Researcher: The binder covers a surface of helices and connecting loops on a transcriptional regulator from Stenotrophomonas.

The target sequence is: MPSQLAQPSTRQRFGNRLQVARKAMGLTQQQLGTRIGLEIDVAATRINRYERGVHDPDSETAQRLAKELGLPLAYLYSDNDILAEAILTFAKLPLESQEEALSLLKSLVNRQPGDKSPE

The starting antibody Fv is: VH: EVQLVESGGGLVQPGGSLRLSCAASGFTSRYSQVHWVRQAPGKGLEWVAYIAFLNGASSYADSVKGRFTISADTSKNTAYLQMNSLRAEDTAVYYCARNIGKLDDDDDGTSTNKMDYWGQGTLVTVSS VL: DIQMTQSPSSLSASVGDRVTITCRASQSISKYLAWYQQKPGKAPKLLIYSASKLQSGVPSRFSGSRSGTDFTLTISSLQPEDFATYYCQQNWGKQFTFGQGTKVEIK

Predicted starting complex, target first:
Amino acid sequence: MPSQLAQPSTRQRFGNRLQVARKAMGLTQQQLGTRIGLEIDVAATRINRYERGVHDPDSETAQRLAKELGLPLAYLYSDNDILAEAILTFAKLPLESQEEALSLLKSLVNRQPGDKSPE
Amino acid sequence: EVQLVESGGGLVQPGGSLRLSCAASGFTSRYSQVHWVRQAPGKGLEWVAYIAFLNGASSYADSVKGRFTISADTSKNTAYLQMNSLRAEDTAVYYCARNIGKLDDDDDGTSTNKMDYWGQGTLVTVSS
Amino acid sequence: DIQMTQSPSSLSASVGDRVTITCRASQSISKYLAWYQQKPGKAPKLLIYSASKLQSGVPSRFSGSRSGTDFTLTISSLQPEDFATYYCQQNWGKQFTFGQGTKVEIK
Repeated sequence: MPSQLAQPSTRQRFGNRLQVARKAMGLTQQQLGTRIGLEIDVAATRINRYERGVHDPDSETAQRLAKELGLPLAYLYSDNDILAEAILTFAKLPLESQEEALSLLKSLVNRQPGDKSPE
Repeated sequence: EVQLVESGGGLVQPGGSLRLSCAASGFTSRYSQVHWVRQAPGKGLEWVAYIAFLNGASSYADSVKGRFTISADTSKNTAYLQMNSLRAEDTAVYYCARNIGKLDDDDDGTSTNKMDYWGQGTLVTVSS
Repeated sequence: DIQMTQSPSSLSASVGDRVTITCRASQSISKYLAWYQQKPGKAPKLLIYSASKLQSGVPSRFSGSRSGTDFTLTISSLQPEDFATYYCQQNWGKQFTFGQGTKVEIK
């Protein structure tokens, strides 16, 4: 079945997040591509096609991109922007704070925080 | 109007520590990068450190690795340079410089990591 | 890391002269080189980025060019306000190294 629904495809979502992260680090497509091992004369074209959603990187290439950009691979593939932001924010925390954050998230799953409607 | 203001400079003894701040006003962007660049009296410019606000990715000049730490607080639009184990050769005016990151860049070989905004500098003097 | 060798270290020229400053990279940096001007007591000012692109507000007498790992800043007709020190900087690598600087003195 075609995956050409109105919402962004996985390929487009990955490409958008890749572009945002690359620009946030001040890198051109050529710089990013050469840093992950692409030849200098094809680097910009390859990164551009990933960012536009024309090509999928294979899983090894996606991992190299994520590592070079200092991002969790899961960030690049996240289903929605809130989840992507949560992944990125969580990854910045030291281990003790990650454990605390995870515990808090688990407690929120078990209740309805901030529901003041019955009052 | 974009302004960058460095603070935290001063006189410190060798082995001491200082923390410099670079506060920006007139814009906000979590997509920007900050550099620290220093200039010893009568000498040229020396790049010191870099941080990207989005993810905290950073790099350092070899002369300061292990002694200096760059960090950012995006909620305050401020970058910091923690300088430990200071030496006499660290005496310099310290500039912060920012690329105000934009999602619309020129990818035809144009670097988006240019230092187009500079503060006026803060003096660090390391002396007994 | 990438070393930038800048020449000359200083020069003297008359108003109206064409001035050329050269910077050589120790390895390929593609076109990712910037030129800065610094006047005494002031912060540096960006002139040229990506080897040849003129920063907004910079007079058109400034231009930049690249041949391989050799980069050139040209001032086509030197003005009295162009007395300054000029620096190249590579922004290809993870360290953003500067050249040693070129002091331009007006005769």

Modeller: All structures and binding outcomes here come from computation, not measurement. Numbering runs sequentially along each chain. Antibody residues are marked heavy or light, and unmarked ones are the target's. Each candidate is compared with the template, the best design so far.

Researcher: Should swapping light lysine 94 to arginine, in CDR-L3, weaken binding?

Modeller: No, predicted binding is about the same, so the template stays. Both side chains lie against Arg35 and form a salt bridge with Glu68, though arginine brings its positive charge close to that of Arg35.

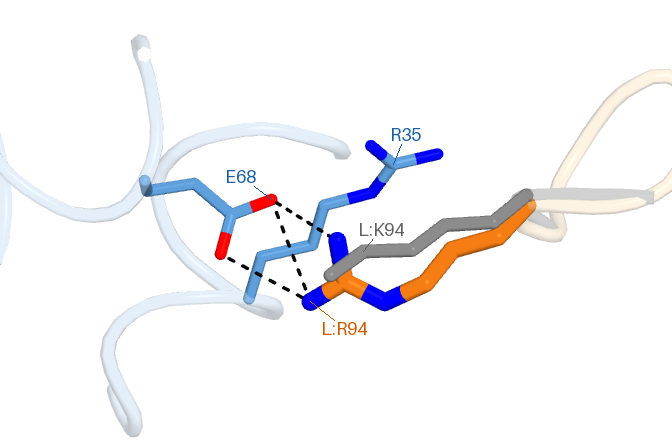
Light lysine 94 to arginine beside Arg35 and Glu68, with the old side chain gray, the new orange and target residues blue. The close-ups each come from a single predicted structure, whose polar contacts are dashed; the text goes by what most predictions agree on, which may be fewer bonds.

Researcher: Does light tryptophan 92 to leucine, in the same loop, bind more tightly?

Modeller: No, it is predicted to bind far less tightly and is dropped. Light Trp92 rests on Gln31 and Thr34 while its backbone hydrogen-bonds to Gln31 and Arg35. The leucine candidate has no reliable placement, so I can only infer that the broad ring supports this patch.

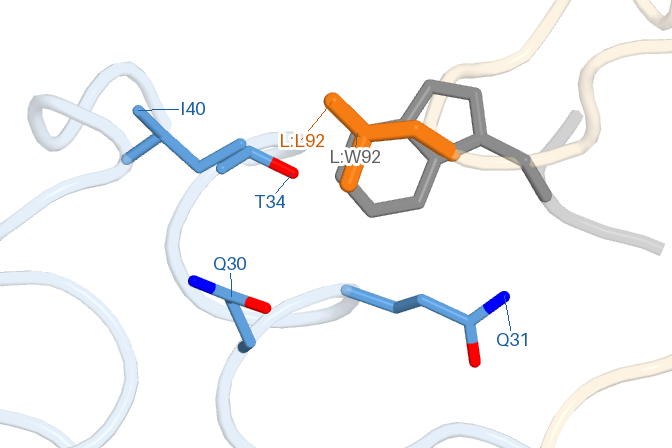
Light tryptophan 92 to leucine, with Gln30, Gln31, Thr34 and Ile40.

Researcher: Does light serine 30 to threonine, in CDR-L1, bind less well?

Modeller: It is expected to bind about as well, and serine stays. A hydrogen bond to Gln30 gives way to packing against Gln30 and Ile40, apparently an even trade.

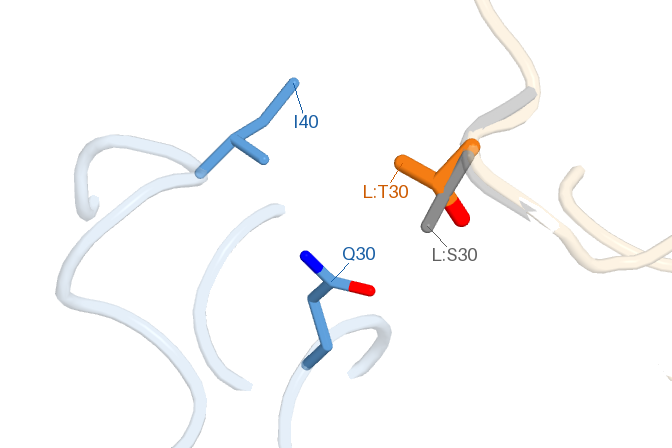
Light serine 30 to threonine, with Gln30 and Ile40.

Researcher: Is binding better with heavy asparagine 55 to threonine, in CDR-H2?

Modeller: Yes, it is predicted to be better, and this becomes the template. Asparagine hydrogen-bonds to the backbone of Leu69, whereas threonine packs against Leu71. Its methyl group probably suits that nonpolar neighbour, even though heavy Leu54 loses touch with Ala21.

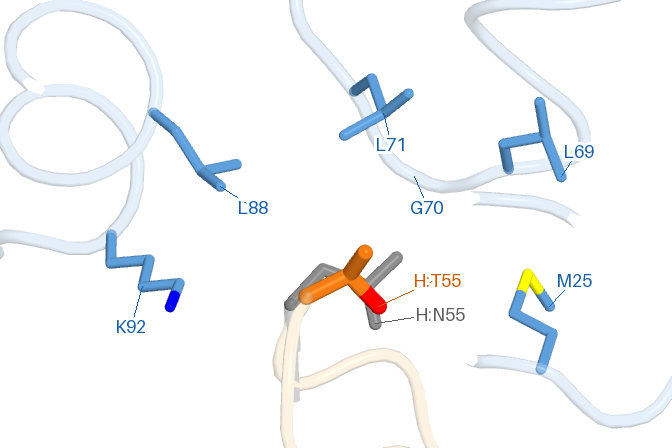
Heavy asparagine 55 to threonine, with Met25, Leu69 and Leu71.

Researcher: What is the expected effect of light serine 30 to arginine?

Modeller: Essentially none, so it is not kept. Arginine lies against Ile40 instead of bonding to Gln30, and heavy Arg30 loses its salt bridge to Glu85. As with threonine, the serine's hydrogen bond looks dispensable.

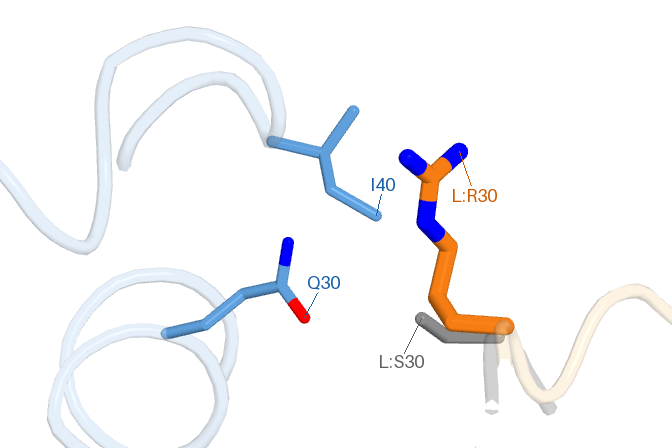
Light serine 30 to arginine, with Gln30 and Ile40.

Researcher: Is heavy leucine 54 to glycine, in CDR-H2, favourable or unfavourable?

Modeller: The prediction is unfavourable, so leucine stays. It packs against Ala24 and Leu88, with a backbone hydrogen bond to Lys92. Glycine holds no lasting contact, and the Glu85 salt bridge also goes. Removing the side chain probably uncovers a hydrophobic patch and loosens the loop.

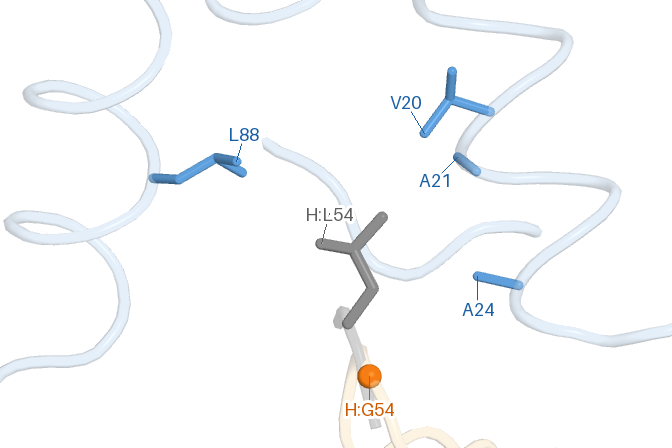
Heavy leucine 54 to glycine, with Val20, Ala21, Ala24 and Leu88.

Researcher: Should heavy serine 32 to leucine, in CDR-H1, bind worse than the template?

Modeller: Yes, it is predicted to be worse and is set aside. Serine only grazes Ala24, and leucine makes no stable contact. Next door, heavy Gln33 loses its packing on Ala24 and moves a backbone-directed hydrogen bond from Lys23 to Met25, while the Glu85 bridge disappears. The extra bulk may act indirectly by shifting the loop.

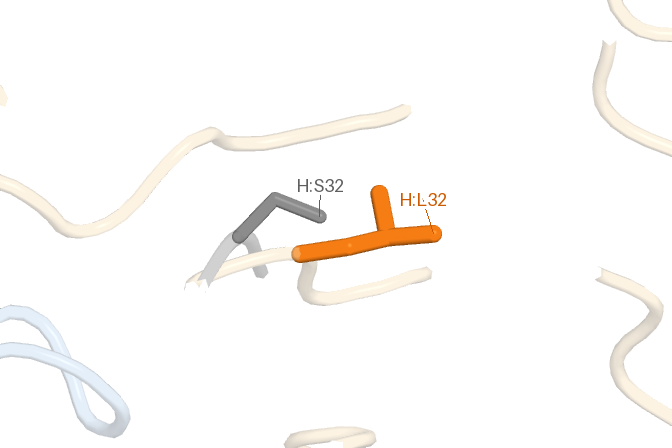
Heavy serine 32 to leucine, with no target residue near enough to draw.

Researcher: Does heavy threonine 55 to glutamate tighten binding?

Modeller: No, modelled binding is far weaker, and threonine stays. Glutamate leaves Leu71 for Ala21 and Ala24, which cannot balance its charge. Heavy Leu103 also loses its contacts with Val20 and Lys23, and the Glu85 bridge goes. A carboxylate in nonpolar surroundings plausibly unsettles the wider interface.

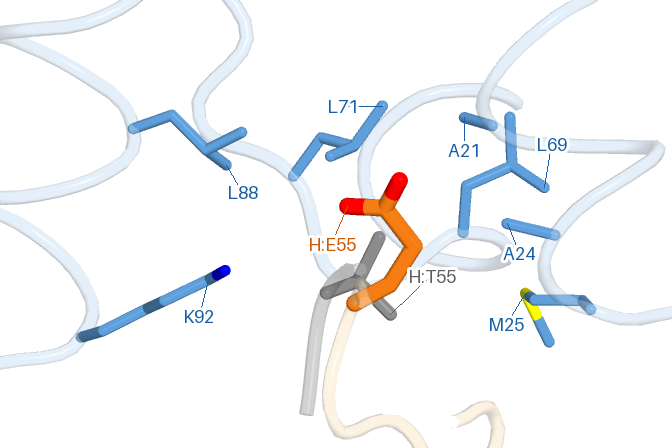
Heavy threonine 55 to glutamate, with Ala21, Ala24 and Leu71.

Researcher: Does heavy glutamine 33 to glycine, in CDR-H1, bind less well?

Modeller: Yes, far less well in the prediction, so it is discarded. Glutamine hydrogen-bonds to the backbone of Lys23 and Ala24 and packs against Ala24 and Met25, at the end of a helix. Glycine keeps none of this. Heavy Tyr50 and heavy Ala52 also let go of Met25, suggesting that the glutamine steadies the contacts around it.

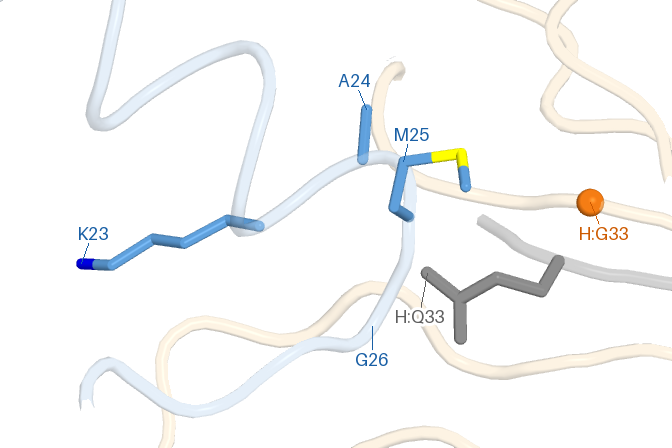
Heavy glutamine 33 to glycine, with Lys23, Ala24, Met25 and Gly26.

Researcher: Is binding better with heavy arginine 30 to isoleucine, also in CDR-H1?

Modeller: No, it is predicted to be about the same, and arginine stays. Isoleucine gives up the Glu85 salt bridge and merely brushes Val20 and Ala24, while small contacts with Met25 and Gly26 appear elsewhere. Losing that bridge therefore seems unlikely to explain the weaker candidates.

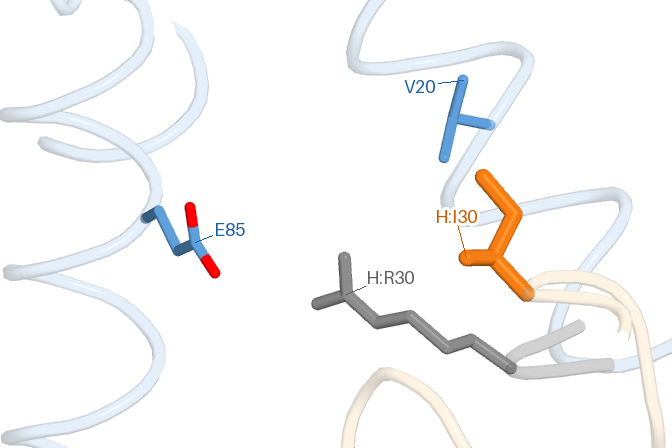
Heavy arginine 30 to isoleucine, with Val20 and Glu85.

Researcher: What effect is expected from heavy leucine 103 to phenylalanine, in CDR-H3?

Modeller: No clear effect, so the template is unchanged. Both residues pack against Val20 and make a backbone hydrogen bond to Lys23. The ring adds packing on Lys23 and the Glu85 bridge drops out, with no apparent net benefit.

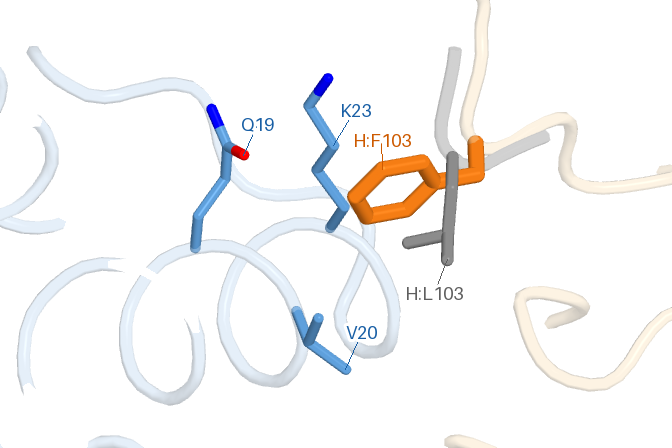
Heavy leucine 103 to phenylalanine, with Gln19, Val20 and Lys23.

Researcher: Is light lysine 94 to isoleucine favourable or unfavourable?

Modeller: Neither; it looks neutral in the prediction, and lysine stays. Isoleucine cannot pair with Glu68 and only skims it and Arg35. This salt bridge seems to add little too, perhaps because water competes for the charges.

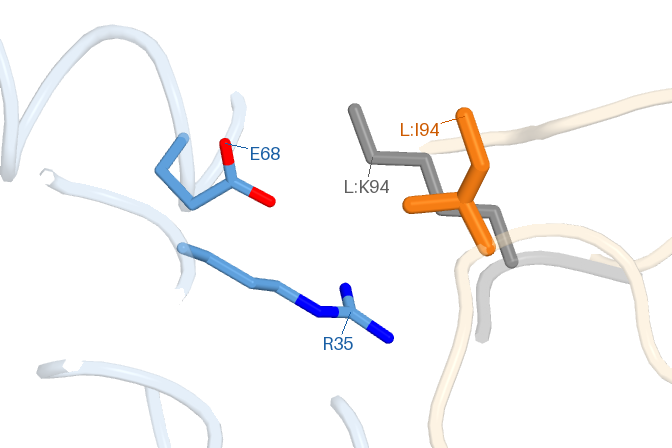
Light lysine 94 to isoleucine, with Arg35 and Glu68.

Researcher: Should heavy leucine 54 to phenylalanine weaken binding?

Modeller: No, it is predicted to bind better and becomes the template. The ring keeps leucine's packing on Ala24 and Leu88 and also reaches Val20, Ala21 and Tyr75. The backbone bond to Lys92 survives. Together with the glycine result, this suggests a hydrophobic pocket that rewards fuller occupation.

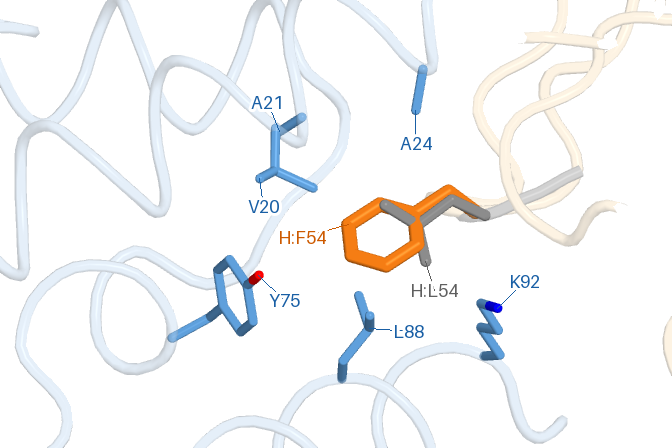
Heavy leucine 54 to phenylalanine, with Val20, Ala21, Ala24, Tyr75 and Leu88.

Researcher: Does heavy glutamine 33 to arginine bind more tightly?

Modeller: No, about as tightly in the prediction, so glutamine stays. In this template it hydrogen-bonds to the Ala24 backbone and packs against Ala24 and Met25. Arginine bonds to the backbone of both Lys23 and Ala24 and lies against Met25 and Gly26. Unlike glycine, either can donate hydrogen bonds to the helix end, which may be what matters.

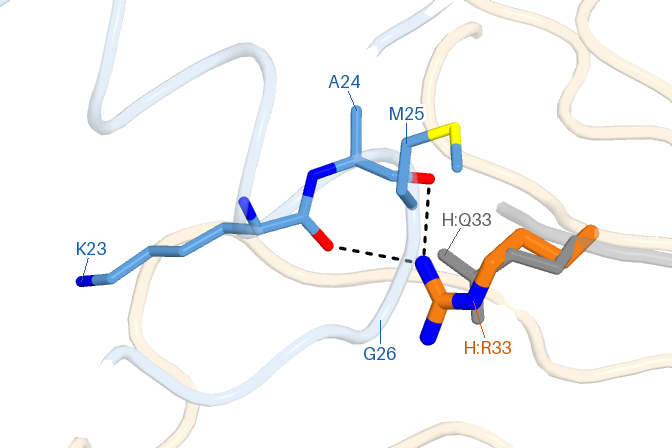
Heavy glutamine 33 to arginine, with Lys23, Ala24, Met25 and Gly26.

Researcher: Which design is best overall?

Modeller: The one carrying heavy asparagine 55 to threonine and heavy leucine 54 to phenylalanine. It is predicted to bind far better than the start, with a confidently modelled interface.

Its sequence is: VH: EVQLVESGGGLVQPGGSLRLSCAASGFTSRYSQVHWVRQAPGKGLEWVAYIAFFTGASSYADSVKGRFTISADTSKNTAYLQMNSLRAEDTAVYYCARNIGKLDDDDDGTSTNKMDYWGQGTLVTVSS VL: DIQMTQSPSSLSASVGDRVTITCRASQSISKYLAWYQQKPGKAPKLLIYSASKLQSGVPSRFSGSRSGTDFTLTISSLQPEDFATYYCQQNWGKQFTFGQGTKVEIK

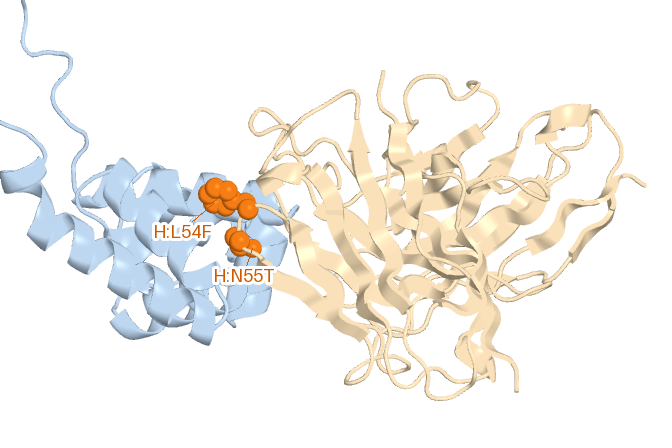
The final complex, with the target pale blue, the binder pale orange and the changed side chains as orange spheres.

Researcher: What does this target want from a binder?

Modeller: The predictions favour an aromatic ring at heavy 54, filling the pocket between Val20, Ala21, Ala24, Tyr75 and Leu88, and a small, uncharged threonine at heavy 55 against Leu71. They also favour a long hydrogen-bond donor at heavy 33 for the backbone around Ala24, and tryptophan at light 92 over Gln31 and Thr34.

Heavy 30, heavy 103, light 30 and light 94 tolerate the swaps tried, and the salt bridges to Glu85 and Glu68 appear optional. The predictions argue against glycine at heavy 33 or 54, leucine's bulk at heavy 32, a negative charge at heavy 55, and shrinking light Trp92 to leucine.